The target is an RpiR-type helix-turn-helix domain protein from Mesorhizobium. Its site is a helical surface where hydrophobic side chains lie among lysines and arginines.

Target sequence: MKDAISATRPAIASSSGTASAACVPPSDLTALKQRLIGNSRALSKVVTRIARFALENPAEIAMSNGRKIANLLAVSPSSVTRFATALGFQNYAELRRFFQREVIKARQARN

We start from this 76-residue minibinder: NEEEEEEEEEEEEFFIMLISDLIPDLQESGNLSAKILEFLIKVAEETIKSSSNKKFVKMLKKLIKILKKMLKAAAN

Co-folded model of the target and the binder:
């Protein structure tokens, strides 16, 4: 029997960072919605308002920094950050990049 | 008061909207499964247990009924 194994299998299958749900951002809008549904009891009312706005206005999130979103929704900048971290992003900027990618994907899929 | 009632109605609408939007997304990606439907039912049932808003609870029960019908259809 030949036991020649190609070197395509990585030696470390698990990382030392077994992440909680809060440390792993969703991969797409479908996963983001699942995350919000699963976390709904833990979200503050303010964070929930931001989440609703983001899903109803994804292009606005994609175009706007956190301070602009905070002013637009009349919430604190810390609430915008908390929205991002509650979804597993490190900060709002990472969440914004996620929405930029999702908006581009949505436009391409329509074509 | 009226502000609290409006916030509760917005949260109620948002939670229902999330589930209602998720179903077509999963269907389009081919990922709508019995496991996902069971997850949605479980979260809705847990939400009922923690909610004091009776209107919201009624809407969640209607949603759970729909999800259970979809689960039956998925299982054949």
């Amino acid at each position: 029997m030949k036991d020649a194994i190609s070197a395509t299998r990585p030696a470390i299958a698990s990382s030392s960072g077994t992440a909680s749900a809060a440390c792993v951002p969703p991969s797409d809008l479908t996963a983001l919605k699942q995350r919000l549904i699963g976390n709904s009891r833990a979200l503050s009312k303010v964070v929930t308002r931001i989440a609703r706005f983001a899903l109803e206005n994804p292009a606005e999130i994609a175009m706007s920094n956190g301070r602009k979103i905070a002013n637009l929704l009349a919430v604190s900048p810390s609430s915008v950050t908390r929205f991002a971290t509650a979804l597993g992003f490190q900060n709002y900027a990472e969440l914004r990049r996620f929405f930029q990618r999702e908006v581009i994907k949505a436009r391409q899929a329509r074509n | 008061n009226e502000e609290e009632e409006e916030e509760e109605e917005e949260e109620e609408e948002f939670f229902i909207m999330l589930i209602s939007d998720l179903i077509p997304d999963l269907q389009e990606s081919g990922n709508l499964s019995a496991k996902i439907l069971e997850f949605l039912i479980k979260v809705a049932e847990e939400t009922i247990k923690s909610s004091s808003n009776k209107k919201f609870v009624k809407m969640l029960k209607k949603l759970i009924k729909i999800l259970k019908k979809m689960l039956k259809a998925a299982a054949n």

All structures and binding effects here are computed, and only experiments could confirm them.

The binder's first helix lays Phe14, Phe15, Leu18 and Leu22 along the site, flanked by acidic residues, while its second helix reaches target Ile37. Every mutation is in the binder, and each round is compared with the incumbent, the best design so far.

## Round 1

Ile36Leu with Val43Leu is predicted to diminish binding sharply. In the second helix, binder Ile36 grazes target Gln34, and Val43 rests against target Ile37. Both swaps keep the hydrophobic character but alter the shape. The variant cannot be placed reliably, and we cannot separate their effects.

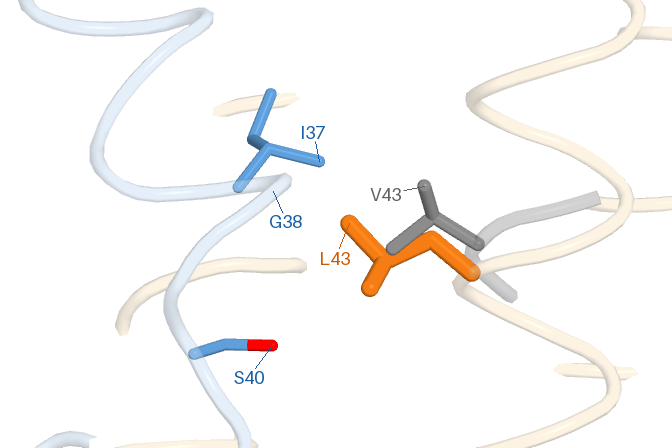
Val43Leu overlaid on the earlier pose, with the old side chain gray, the new one orange, and target Ile37, Gly38 and Ser40 blue. The close-ups each come from a single predicted structure, whose polar contacts are dashed; the text goes by what most predictions agree on, which may be fewer bonds.

## Round 2

With Glu10Lys and Val43His, the modelled interaction gets much stronger. Lys10 lies against target Arg52, replacing a backbone hydrogen bond. His43 keeps the contact with target Ile37 and adds Gly38, whose lack of a side chain plausibly leaves room for a ring. Binder Glu11 gains contact with target Thr48, while Glu7 loses its salt bridge to target Lys45. Either mutation could be responsible, and both enter the new incumbent.

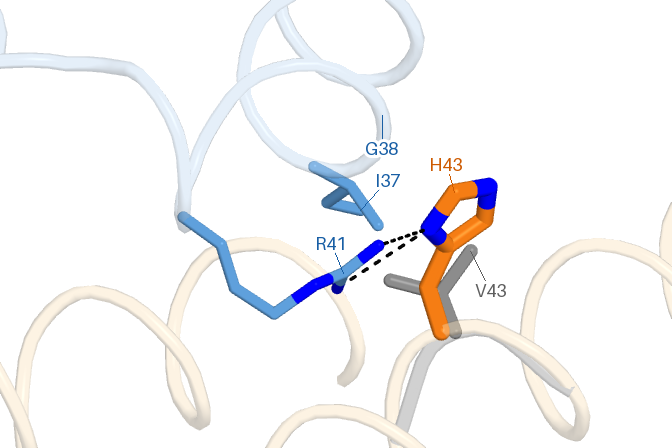
Val43His beside target Ile37, Gly38 and Arg41.

## Round 3

Glu8Gln plus Leu18Arg makes the modelled interaction far weaker, leaving no dependable pose. The incumbent's Glu8 pairs with target Lys45, and its Leu18 nestles among target Lys33, Leu36 and Ile37. Removing a salt bridge and pushing a positive charge into a greasy patch could both hurt.

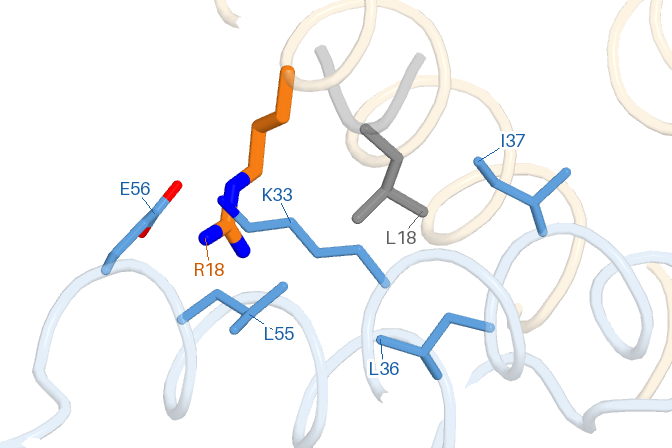
Leu18Arg overlaid on the earlier pose, near target Lys33, Leu36 and Ile37.

## Round 4

Glu11Lys and Leu18Glu are predicted to diminish binding greatly. Binder Glu11 lies against target Lys45 and Thr48, where a lysine may be repelled. At position 18, a negative charge probably suits target Leu36 and Ile37 no better than a positive one. No trustworthy complex emerges to test either idea.

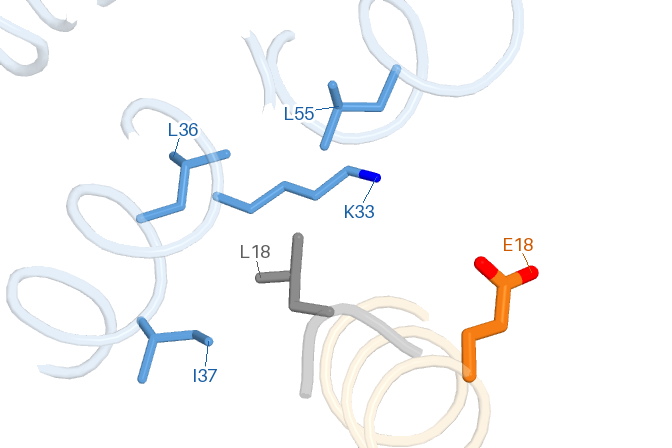
Leu18Glu overlaid on the earlier pose, near target Lys33, Leu36 and Ile37.

## Round 5

Combining Leu26Val and Ser50Asn weakens the modelled interaction considerably. The shorter Val26 gives up leucine's contact with target Thr30. Yet Asn50 meets target Arg41 more fully than serine does, and binder Asp25 gains a hydrogen bond to Thr30. The lost packing may outweigh these gains, although the contacts leave the size of the drop unexplained.

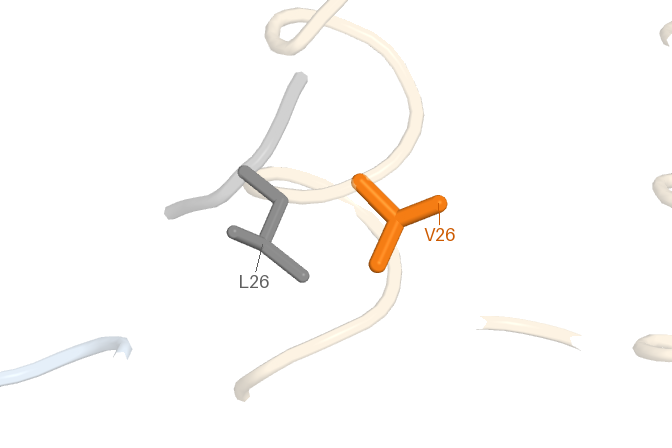
Leu26Val with the old binder overlaid on the new pose, and no target residue near enough to draw.

## Round 6

Phe39Leu alone is predicted to diminish binding severely. From the second helix, Phe39 covers target Gln34, Ile37 and Gly38; with leucine, the binder finds no convincing position. Hydrophobicity is apparently not enough, and this patch seems to need the ring's broad, flat face.

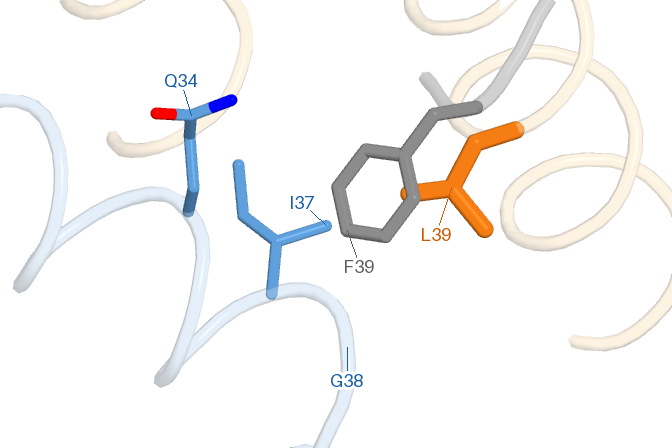
Phe39Leu beside target Gln34, Ile37 and Gly38.

## Round 7

The modelled interaction gets weaker with Glu7Lys. In the incumbent, Glu7 lies along target Arg49 and forms a salt bridge with target Arg52. Lysine holds neither contact, as we might expect of a positive charge facing two arginines.

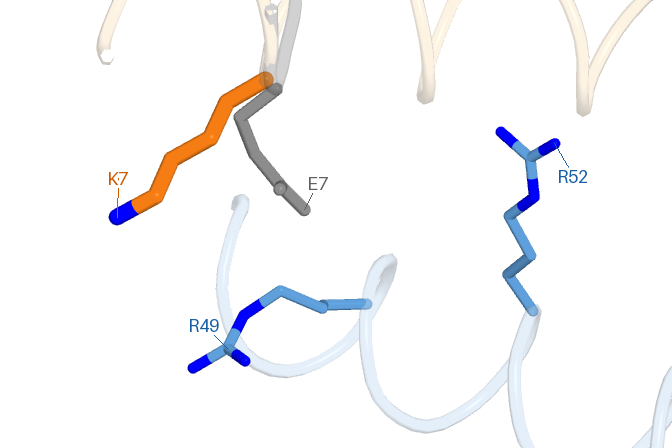
Glu7Lys near target Arg49 and Arg52.

## Round 8

Glu11Asp with Phe14Arg brings a steep fall in predicted binding, and the pose becomes uncertain. Binder Phe14 sits among target Thr48, Ala51, Arg52 and Leu55, so arginine would bring charge into a largely nonpolar niche beside another positive residue. Asp11 keeps its charge but has less reach toward target Lys45 and Thr48, which may also matter.

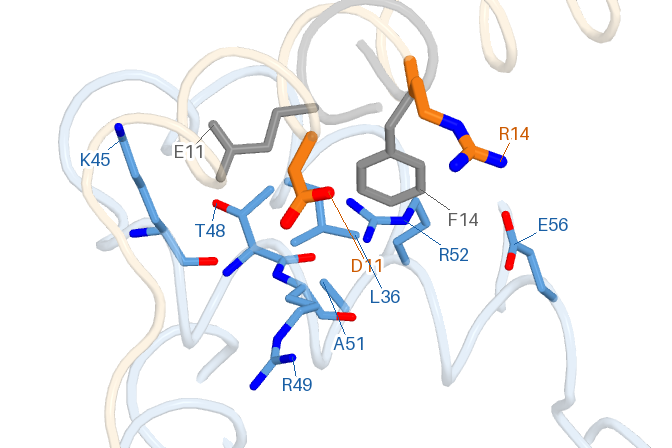
Phe14Arg and Glu11Asp overlaid on the earlier pose, near target Lys45, Thr48, Ala51 and Arg52.

## Round 9

Leu22Val and Ile36Leu together leave the modelled interaction much weaker. Binder Leu22 touches target Thr30, Lys33 and Gln34, whereas Ile36 only skims Gln34. The variant has no reliable pose. Ile36Leu has now appeared in two large losses, which is suggestive, but each time with a companion.

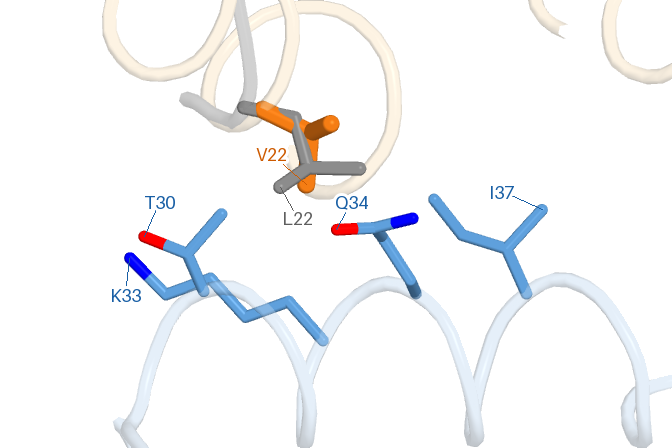
Leu22Val beside target Thr30, Lys33, Gln34 and Ile37.

## Round 10

Glu11Ala plus Phe14Leu is predicted to diminish binding substantially. Ala11 loses target Lys45 and only brushes Thr48. Leu14 keeps target Ala51 and Arg52 but misses Thr48 and Leu55. Binder Glu13 now pairs with Arg52, and Met17 reaches Leu55, but these gains apparently cannot make up for two smaller side chains.

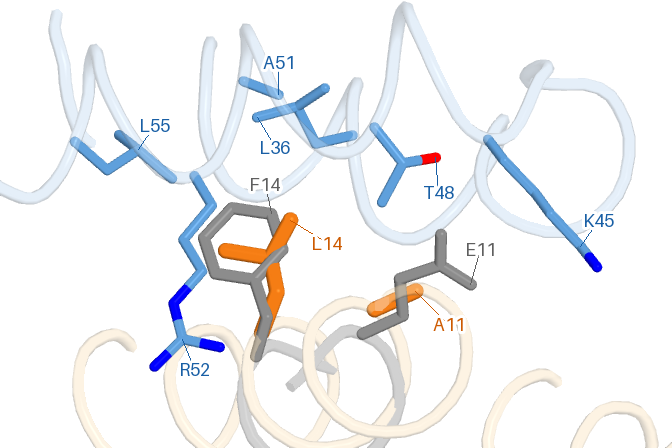
Phe14Leu and Glu11Ala near target Lys45, Thr48, Ala51, Arg52 and Leu55.

## Round 11

Thr47Gln leaves predicted binding essentially unchanged. Threonine makes only glancing contact with target Ser40 and Arg41, while the longer glutamine hydrogen-bonds to Ser40. Meanwhile binder Glu11 loses target Thr48, perhaps offsetting the gain. The incumbent stays.

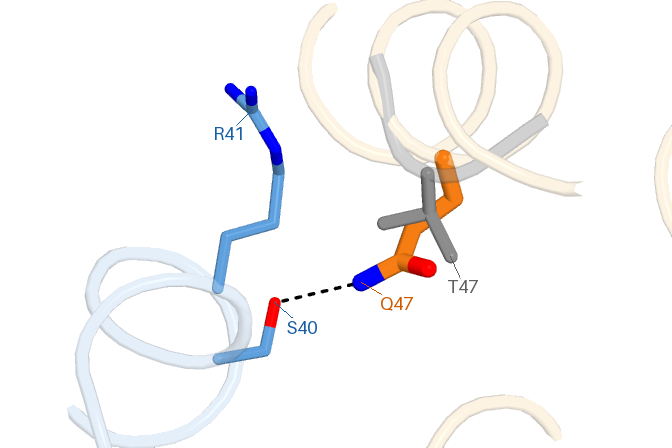
Thr47Gln beside target Ser40 and Arg41.

## Round 12

With Glu8Arg and Asp25His, the modelled interaction gets weaker. Two salt bridges disappear: Glu8 to target Lys45, and Asp25 to target Lys33. Arg8 finds no lasting partner, and His25 just grazes target Thr30. Binder Ile36 gains packing against target Gln34, but Glu11 and Leu26 lose their contacts with target Thr48 and Thr30, respectively. This basic surface seems to favor the acids.

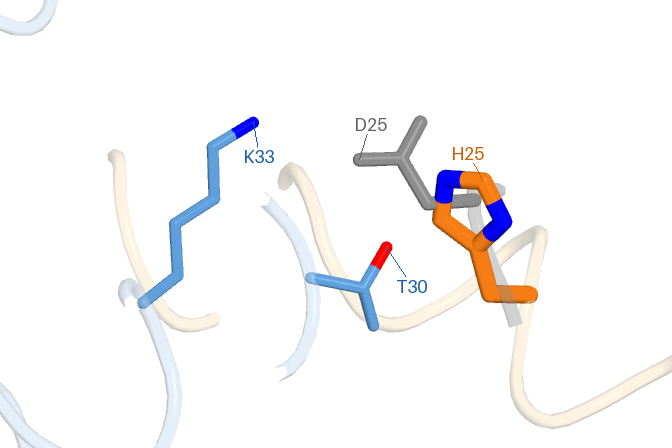
Asp25His near target Thr30 and Lys33.

## Round 13

Phe14Ile is predicted to diminish binding dramatically, and no credible pose remains. This single mutation shows that position 14 matters in itself. Like leucine, isoleucine is hydrophobic but probably too small to span target Thr48, Ala51, Arg52 and Leu55 as the ring does.

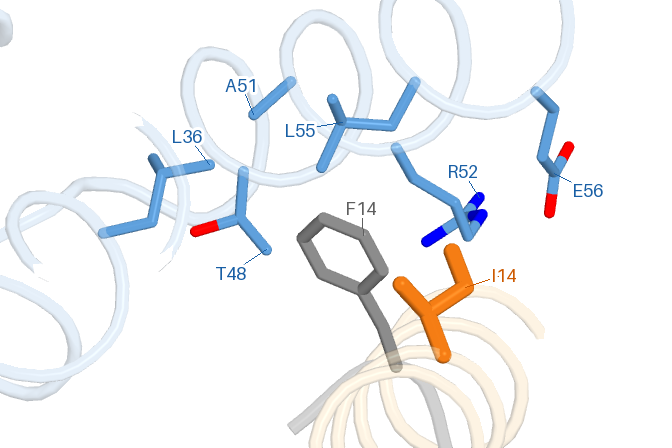
Phe14Ile overlaid on the earlier pose, near target Thr48, Ala51, Arg52 and Leu55.

## Round 14

Leu18Gly with Leu26Asn makes the modelled interaction far weaker, with no settled placement. Glycine removes the side chain that meets target Lys33, Leu36 and Ile37, and may loosen the binder's first helix. Asparagine makes the position facing target Thr30 polar. Either change could be costly.

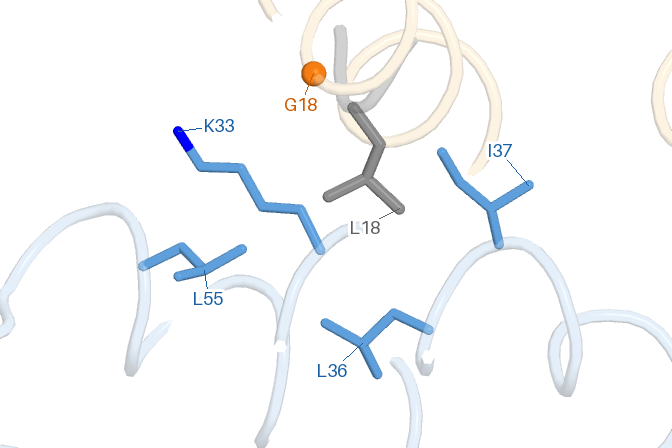
Leu18Gly overlaid on the earlier pose, near target Lys33, Leu36 and Ile37.

## Round 15

Leu22Val on its own is predicted to boost binding. Valine keeps target Thr30 and Lys33 and trades polar Gln34 for Ile37, plausibly a better hydrophobic match. Binder Asp25 also gains a hydrogen bond to Thr30. This becomes the incumbent, and it points to Ile36Leu, alone or through the combination, as the problem in round 9.

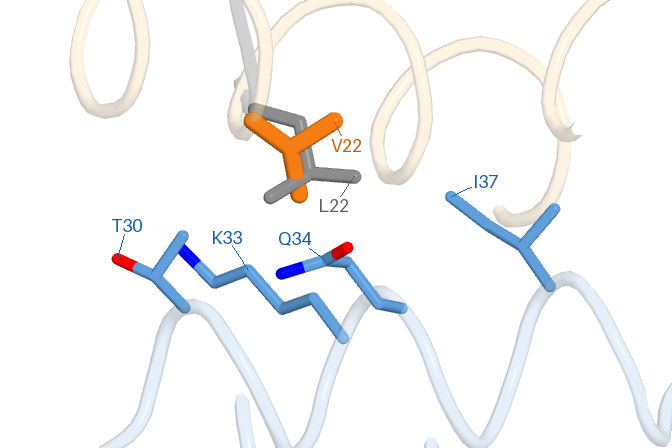
Leu22Val beside target Thr30, Lys33, Gln34 and Ile37.

## Round 16

The modelled interaction weakens greatly with Phe14Tyr and Ile36Ser, and the binder's placement becomes unreliable. Tyrosine adds a hydroxyl that the niche around target Ala51 and Leu55 may not accommodate. Binder Ile36 hardly meets the target, so replacing it might instead disturb the binder's own fold. We cannot tell which dominates.

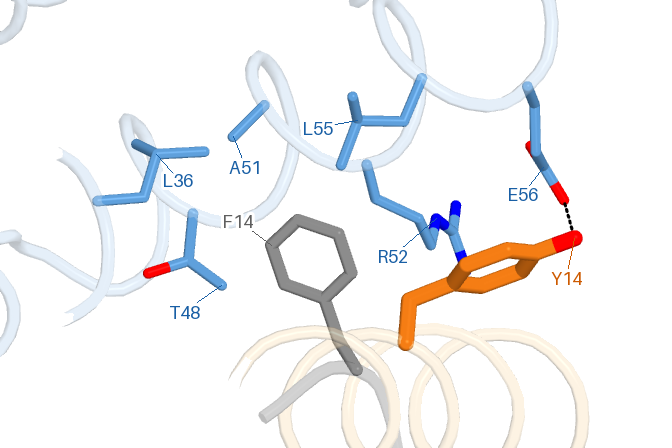
Phe14Tyr near target Thr48, Ala51, Arg52 and Leu55.

## Round 17

Lys49Ala makes no appreciable difference to predicted binding. Neither side chain at this position in the binder's second helix keeps contact with the target, which likely explains the indifference. The incumbent keeps its lysine.

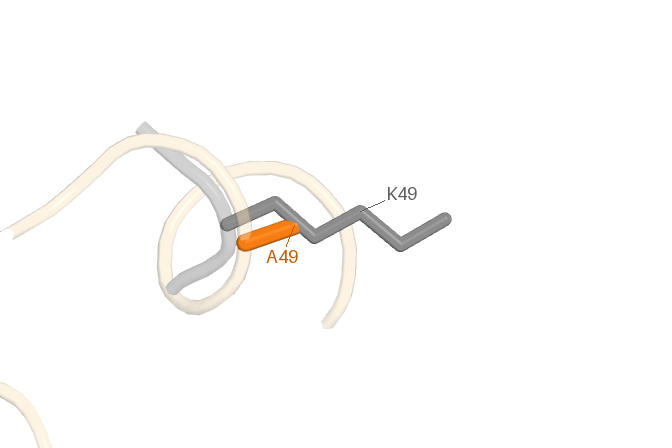
Lys49Ala, with no target residue near enough to draw.

## Round 18

Glu7Val and Lys10Arg are predicted to diminish binding heavily. Val7 gives up target Arg49 and the salt bridge to Arg52, and only brushes target Lys45. Arg10 trades packing against Arg52 for a backbone hydrogen bond, and binder Glu11 loses its salt bridge to Lys45. Lost charge pairing is a plausible cause, consistent with round 7, though Arg10 may contribute.

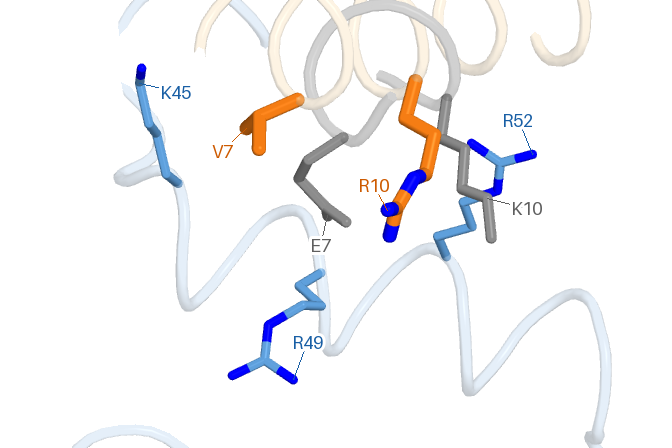
Glu7Val and Lys10Arg near target Lys45, Arg49 and Arg52.

## Round 19

With Asp25Glu and Thr47His, the modelled interaction gets stronger. Glu25 keeps the hydrogen bond to target Thr30 and, one carbon longer, also forms a salt bridge with target Lys33. Thr47 in the incumbent hydrogen-bonds to target Arg41; histidine lies against that arginine and bonds to target Ser40 instead. Glutamine made a Ser40 bond without predicted benefit, so that bond alone may not explain the gain. Both mutations are kept.

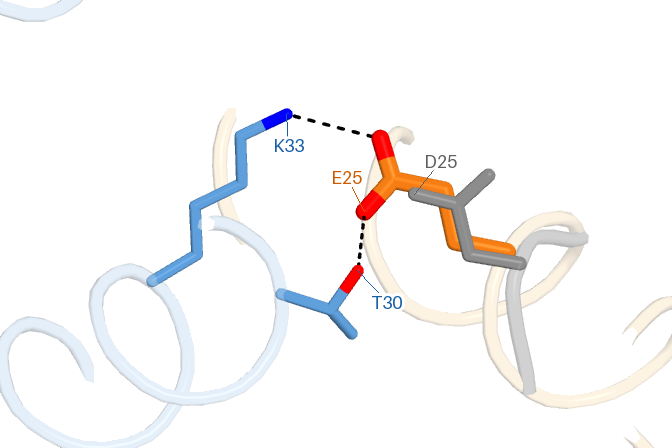
Asp25Glu beside target Thr30 and Lys33.

## What this target wants

The best design overall carries Glu10Lys, Leu22Val, Asp25Glu, Val43His and Thr47His. It is predicted to bind far better than the starting design, with a confidently modelled interface.

Final sequence: NEEEEEEEEKEEEFFIMLISDVIPELQESGNLSAKILEFLIKHAEEHIKSSSNKKFVKMLKKLIKILKKMLKAAAN

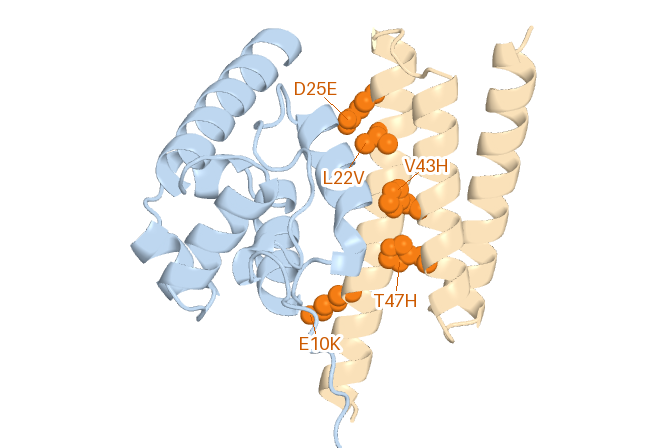
The final complex, with the target pale blue, the binder pale orange, and side chains that differ from the start as orange spheres.

The predictions favor a closely fitted hydrophobic center. The clearest needs are binder Phe14, spanning target Thr48, Ala51, Arg52 and Leu55, and binder Phe39, covering target Ile37 and Gly38. Binder Phe15, Leu18, Ile19, Val22 and Leu40 also gather around Ile37, with valine preferred to leucine at 22, while Leu26 meets target Thr30.

Around that center, they favor acids facing the target's positive charges: binder Glu7 toward Arg52, Asp21 and Glu25 toward Lys33, and Glu46 toward Arg41, although positions 21 and 46 were never varied. Histidines at binder positions 43 and 47 suit the stretch from target Ile37 to Arg41, and binder Lys10 is accommodated beside Arg52, but each arrived with a second mutation.

The predictions argue against smaller aliphatic residues at binder positions 14 and 39, and against reversing the charge at 7. On the weaker evidence of paired mutations, they also discourage charge or glycine at 18, shortening Leu26, giving up the acids at 8, 11 and 25, and replacing Ile36, however little it touches the target.